# Exploring a nanobody interface with a GIY-YIG nuclease family protein

The target is a GIY-YIG nuclease family protein from Bacteroidota.

Target sequence: MNFYVYIIYSTSRNIFYTGISTNPIKRLQYHNNAKDGFTSHGRPWQLLWSTYIGSRSDAEALEKKIKNLSQQRKIHFMKKYHDGIYDAELFNSLKS

Starting nanobody, numbered sequentially along the chain: QVQLQESGGGLVQAGGSLRLSCTASGRTSSINAMGWFRQAPGKDREFVAAILLRIVISDNAGSVKGRFTISRDNAKNTVYLQMNSLKPEDTAVYYCAAGRRSTVYRVSDYDYWGQGTQVTVSS

Backbone model:
């Protein structure tokens, strides 16, 4: 119903993770406390980009599209849809 | 370079309500999150509530869930903590905090702090 698509960035590993959530603040904390799985290896994570979508199905569709992008193409995506950039200082440190 | 000013504290009877305000000034464009912490005598500063400013998403500590609500005004420079159904154990100095990042639950997540406002809840 109130789904966001988000991209988080690992400062320790220089990698991205894409997901959906109704509450990115809680979801980010979950990733930063994860003891196993993909995101446990990249702690700490910071919110880099997010956009409100609404429906779960539309959010899942966008999530899938973003996950299929290379890291360079994820940066180009965020640059194109720059209204979703949450942390401009962090993003500017990454731009190609 | 960011200054935070809390207001709205005071003495209130148990079951009552207070609304705290925090106004940010200075280089506020660098702020991505704001939150409220509290410190009772002899205790560490503890998380109460936080809000991510750009996407307007918030969360509360479990101990205040359903009673406290963090919100912001349309001008983006002021956040509020609406405190309902107050209990004597809510007595503390309440601090506004602002951070440049998106992690919000720890004191170390925040770069700027207010002076604090006393909330006293009498039985």
């Amino acid at each position: 119903m109130n789904f966001y698509v988000y991209i988080i960035y690992s400062t320790s590993r220089n990698i991205f993770y894409t997901g959906i959530s109704t509450n990115p603040i809680k979801r980010l904390q979950y990733h930063n406390n994860a003891k196993d799985g993909f995101t446990s290896h990249g702690r700490p994570w910071q919110l880099l980009w997010s956009t409100y979508i609404g429906s779960r199905s539309d959010a899942e569709a966008l999530e899938k599209k973003i996950k299929n992008l290379s890291q360079q193409r994820k940066i180009h995506f965020m640059k194109k849809y720059h209204d979703g950039i949450y942390d401009a200082e962090l993003f500017n440190s990454l731009k190609s | 370079q960011v200054q935070l000013q809390e207001s709205g504290g005071g003495l209130v009877q148990a079951g009552g309500s207070l609304r705290l305000s925090c106004t940010a000034s200075g280089r506020t464009s660098s702020i991505n999150a704001m939150g409220w912490f509290r410190q009772a005598p002899g205790k560490d500063r503890e998380f109460v509530a936080a809000i991510l400013l750009r996407i307007v998403i918030s969360d509360n500590a479990g101990s205040v869930k359903g009673r406290f609500t963090i919100s912001r005004d349309n001008a983006k420079n002021t956040v509020y903590l609406q405190m309902n159904s107050l209990k004597p154990e809510d007595t503390a100095v309440y601090y506004c905090a602002a951070g440049r990042r998106s992690t919000v639950y720890r004191v170390s997540d925040y770069d700027y702090w207010g002076q604090g406002t006393q909330v006293t809840v009498s039985s």

All the structures and changes in binding described here come from computation, not from measurement.

## Variant 1

L52->F + R54->I + V104->D makes predicted binding much weaker. In the starting binder, CDR2 residue L52 rests against target I25 and Y86, R54 hydrogen-bonds to the Y86 backbone, and CDR3 residue V104 also touches I25. The variant cannot be placed reliably. A charge beside hydrophobic I25 may be costly, but any of the substitutions could be responsible.

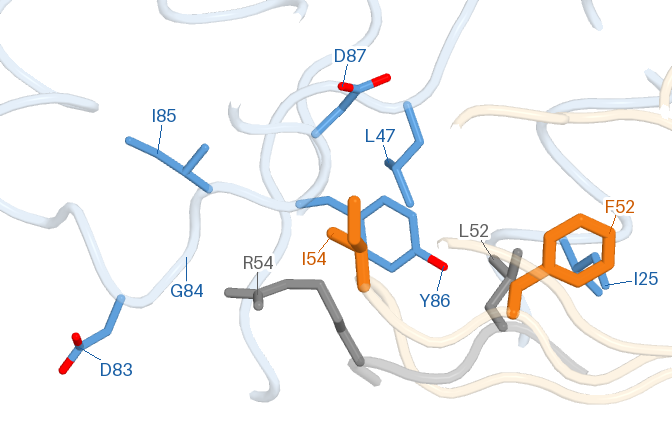
L52->F and R54->I laid onto the earlier pose near target I25 and Y86, with old side chains gray, new ones orange and target residues blue. Throughout, dashed lines are the polar contacts of just the one model drawn; only those that persist from model to model count as bonds in the text.

## Variant 2

With L52->I alone, the modelled interface deteriorates sharply, and no dependable binding position emerges. Isoleucine matches leucine in size but branches closer to the backbone, so its shape may suit the space by target I25 and Y86 poorly.

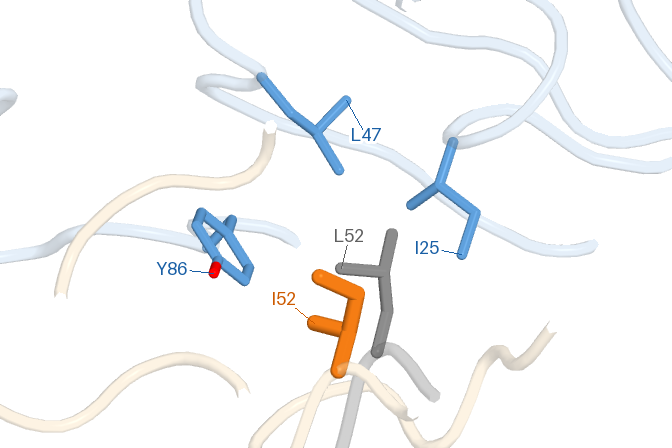
L52->I beside target I25, L47 and Y86.

## Variant 3

R54->K is predicted to boost binding, and this variant becomes the current lead. Like arginine, lysine lies against target Y86 and hydrogen-bonds to its backbone. It keeps the positive charge on a smaller end group, but the unchanged contacts do not explain the gain.

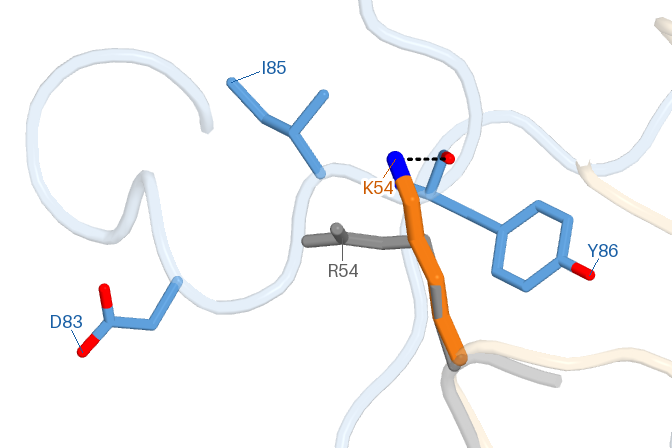
R54->K beside target D83, I85 and Y86.

## Variant 4

L52->N + R100->Y + V104->N leaves the modelled interaction far weaker, with no trustworthy placement. Polar asparagines replace hydrophobic side chains that touched target I25, while tyrosine cannot reproduce the salt bridge between CDR3 residue R100 and target E89. Either kind of loss could matter.

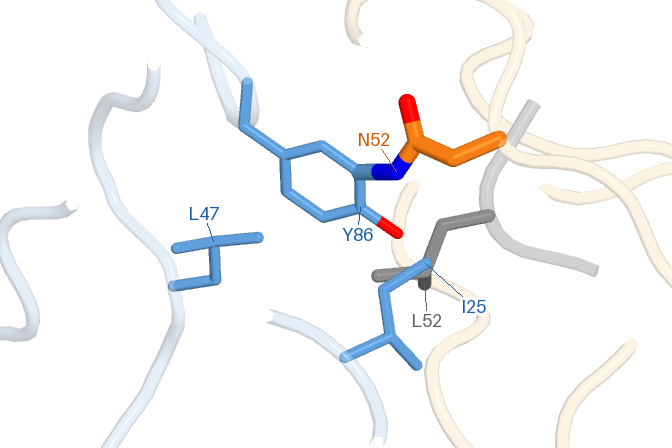
L52->N beside target I25, L47 and Y86.

## Variant 5

Predicted binding is weaker with L52->S. Serine still touches target I25 and trades packing against Y86 for a hydrogen bond. Binder T103 gains contact with target L28, but binder L53 and K54 lose their hydrogen bonds to Y86, and binder I57 leaves target P24. These losses along CDR2 may outweigh the gains.

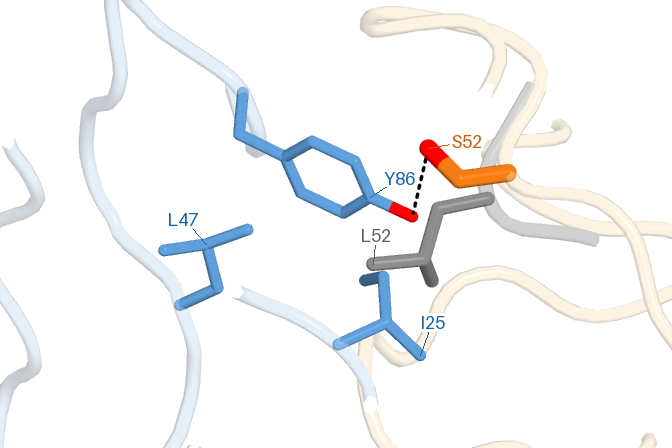
L52->S beside target I25, L47 and Y86.

## Variant 6

L53->Y + R101->Y + S102->I is predicted to diminish binding greatly. In the current lead, the backbone of CDR2 residue L53 hydrogen-bonds to target Y86. In CDR3, R101 forms a salt bridge with target D87, and S102 hydrogen-bonds to target Q46 and the L47 backbone. The variant's position is uncertain, though losing the charge or the serine hydroxyl is a plausible cost.

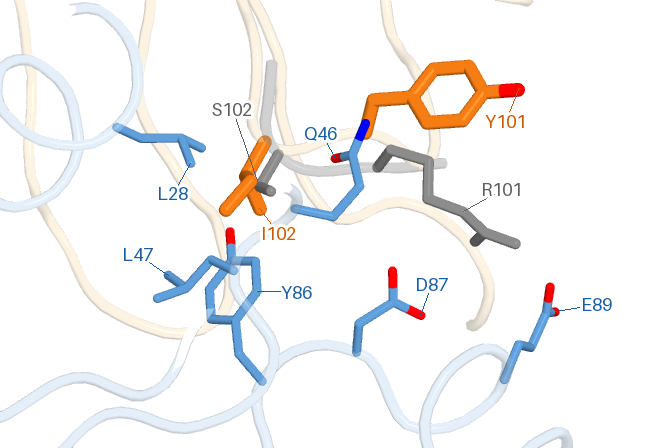
S102->I and R101->Y laid onto the earlier pose near target Q46, L47, Y86 and D87.

## Variant 7

After N32->Y in CDR1, the modelled interaction gets much weaker. Tyrosine keeps this position's backbone hydrogen bond and packing with target Y86, and also reaches D87. Binder Y105 gains contact with target I25, but binder L53 and K54 lose their hydrogen bonds to Y86, and R101 loses its packing against target D87. The large ring may be unsettling neighbouring loops.

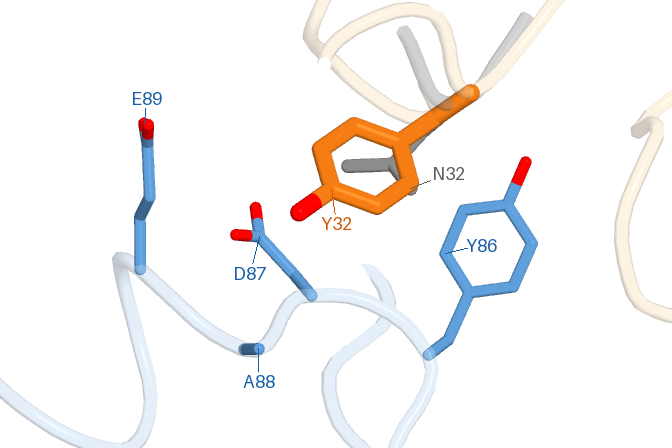
N32->Y beside target Y86, D87, A88 and E89.

## Variant 8

With N32->L + I55->L + V56->P, the modelled interface improves, and all three join K54 in the current lead. Binder L32 keeps its hold on target Y86 and reaches D87, as tyrosine did, but with less bulk. In CDR2, L55 retains target Y86 while giving up P24, and P56 grazes target Y4, where valine made no lasting contact.

Binder T103 now meets target L28, although K54 loses its hydrogen bond to target Y86 and R101 its salt bridge and packing with target D87. Proline may stiffen the loop usefully, but the credit cannot be divided.

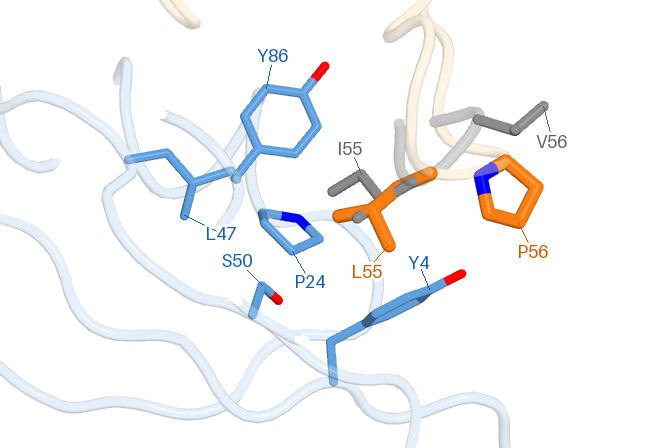
I55->L and V56->P near target Y4, P24 and Y86.

## Variant 9

L52->S + R101->K makes predicted binding stronger, and both are carried forward. Binder S52 gives up target I25 but both touches and hydrogen-bonds to Y86, while neighbouring L53 loses its backbone hydrogen bond. Binder K101 only brushes target Q46, like the arginine it replaces.

Serine at 52 was unfavorable in variant 5. The remodelled CDR2 may now accommodate it, or the lysine may supply the gain. A substitution's result in one background need not hold in another.

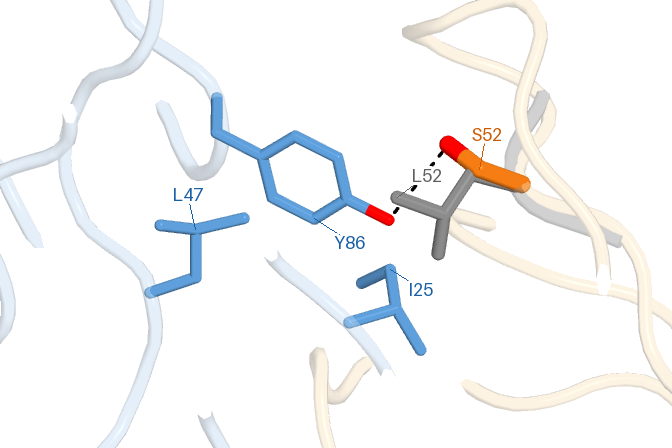
L52->S with target I25, L47 and Y86.

## Variant 10

S52->M + K54->W + V104->I causes the modelled interface to deteriorate severely. Methionine reaches target I25 but forfeits serine's hydrogen bond to Y86, while the larger W54 and I104 find no new partners. Binder S102 loses contact with target Y86, although L53 regains its hydrogen bond and binder D59 forms a salt bridge with target K26. Crowding around Y86 is one possible cause.

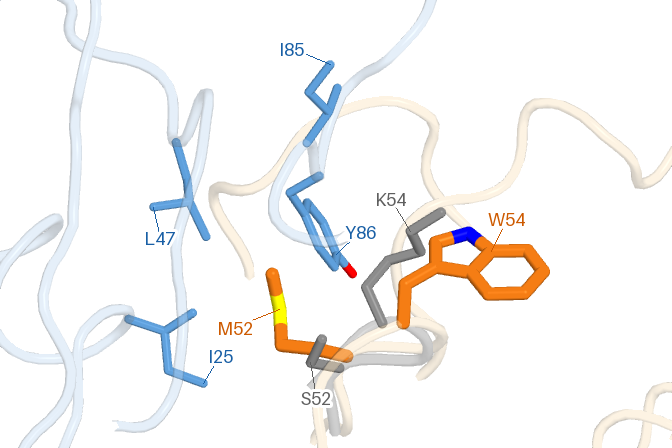
S52->M and K54->W near target I25, L47, I85 and Y86.

## Variant 11

Predicted binding is far weaker with S30->I + P56->A + D59->N, and no reliable complex forms in the model. In the current lead, CDR1 residue S30 only skims target E89, P56 skims target Y4, and D59 lies against target K26. Losing proline's rigidity or the negative charge near that lysine could contribute.

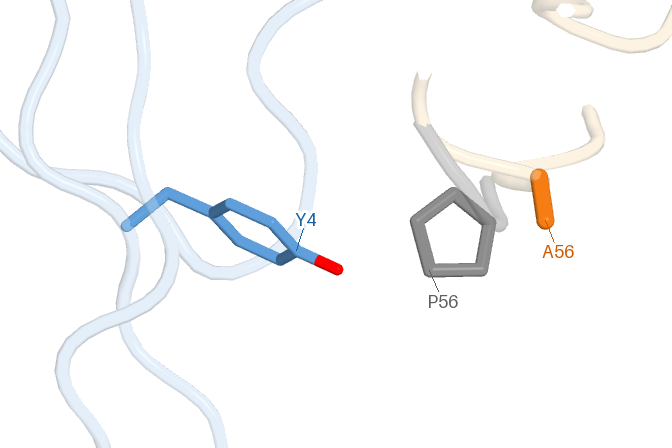
P56->A laid onto the earlier pose beside target Y4.

## Variant 12

S58->Y + D59->Y + Y105->F is expected to diminish binding sharply. Beforehand, the backbone of binder S58 hydrogen-bonds to target N23, D59 meets target K26, and CDR3 residue Y105 meets target Q29. Adjacent tyrosines may be too bulky for this end of CDR2, though the variant's placement is too uncertain to tell.

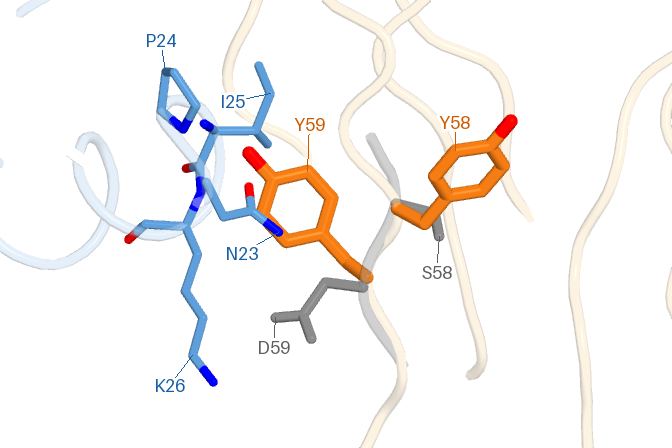
S58->Y and D59->Y laid onto the earlier pose near target N23, P24, I25 and K26.

## Variant 13

With L55->W + K101->T, the modelled interaction gets much weaker. Tryptophan keeps target Y86 and extends to L47 and S50, while threonine makes only glancing contact with target Q46 and D87. The contacts do not explain the drop: touching more of the target is no guarantee of improvement.

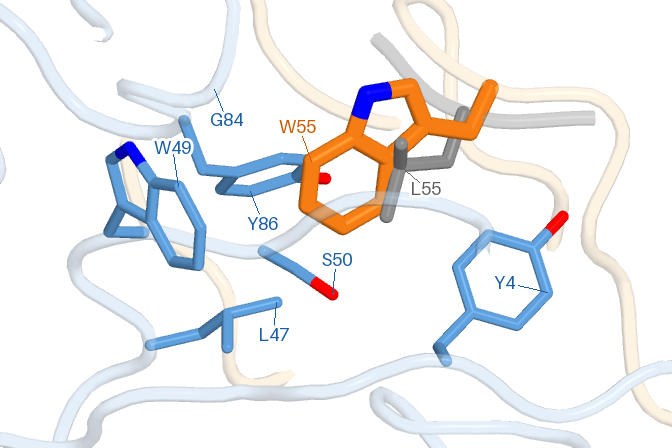
L55->W near target L47, S50 and Y86.

## Variant 14

S102->F + Y105->S weakens predicted binding greatly and leaves the binding position unresolved. Phenylalanine cannot make serine's side-chain hydrogen bonds to target Q46 and the L47 backbone, and position 105 loses the ring that lay against target Q29. As in variant 6, the result suggests a need for a small polar residue at 102 without isolating it.

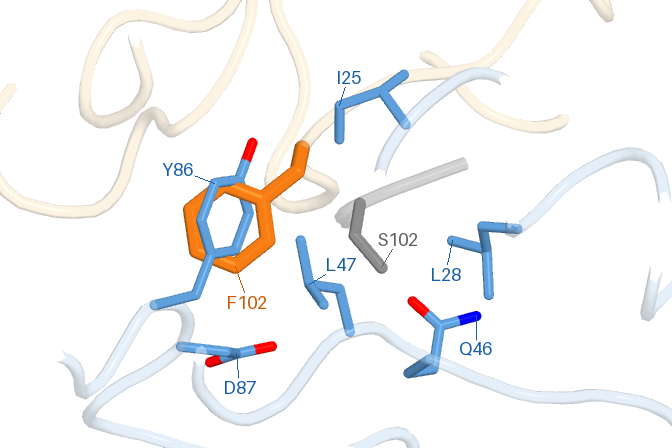
S102->F laid onto the earlier pose near target Q46, L47 and Y86.

## Variant 15

L32->V + S58->N + Y105->F gives a much weaker modelled interaction. The shorter V32 no longer reaches target D87, and N58 loses the backbone hydrogen bond to target N23. Binder F105 keeps target Q29 and adds K26, which also forms a salt bridge with binder D59. Those gains apparently fail to offset the losses.

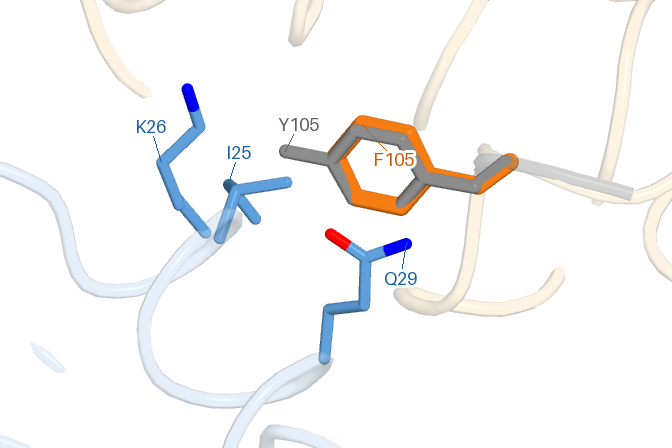
Y105->F beside target I25, K26 and Q29.

## Variant 16

S52->M + T103->N is predicted to diminish binding, so the current lead stands. Methionine contacts target I25, L47 and Y86, and binder L53 recovers its backbone hydrogen bond, but serine's bond to Y86 disappears. In CDR3, N103 exchanges packing against target L28 for a hydrogen bond to the target W45 backbone. Either trade could be the costly one.

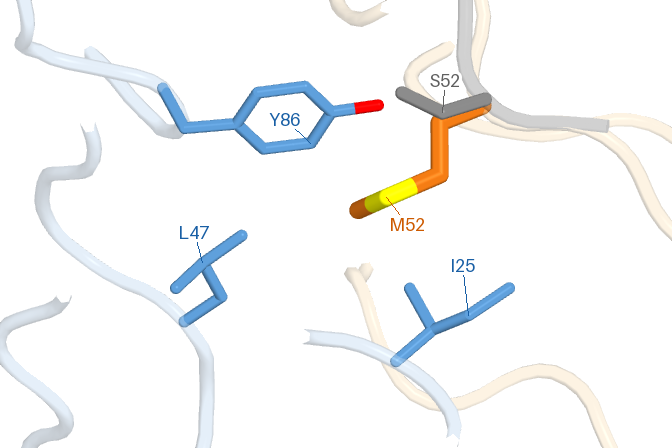
S52->M beside target I25, L47 and Y86.

## What this target wants from a binder

The best design is variant 9, carrying N32->L + L52->S + R54->K + I55->L + V56->P + R101->K. Its predicted binding is far stronger than the starting nanobody's, and its interface is modelled with confidence.

Final sequence: QVQLQESGGGLVQAGGSLRLSCTASGRTSSILAMGWFRQAPGKDREFVAAISLKLPISDNAGSVKGRFTISRDNAKNTVYLQMNSLKPEDTAVYYCAAGRKSTVYRVSDYDYWGQGTQVTVSS

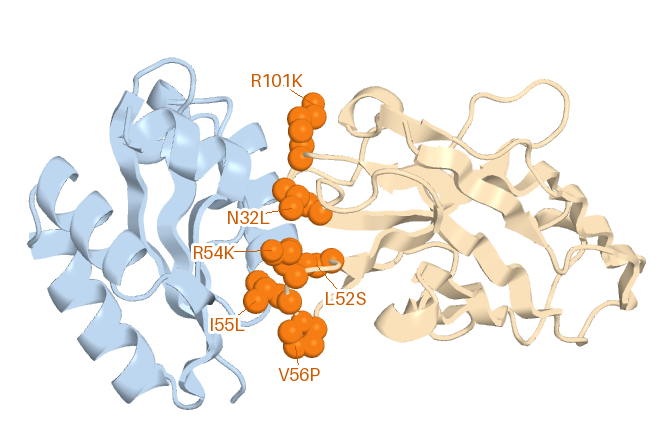
The final complex, with the target pale blue, the binder pale orange and side chains that differ from the start as orange spheres.

The predictions favor surrounding target Y86 with non-aromatic side chains: leucine at binder positions 32 and 55, lysine at 54 and, in the remodelled loop with proline at 56, a hydrogen-bonding serine at 52. Only K54 shows its benefit in isolation.

They also favor keeping small, polar S102 against target Q46 and L47, and hydrophobic I57 and V104 against target I25. Binder S58, D59, T103 and Y105 complete the interface at target N23, K26, L28 and Q29, respectively. Salt bridges appear dispensable, as the final interface does without them.

The clearest substitutions to avoid are isoleucine at 52 and tyrosine at 32. Combined substitutions also argue, less directly, against new aromatic rings in CDR2, bulky hydrophobic residues at 102, and polar or charged ones at 104.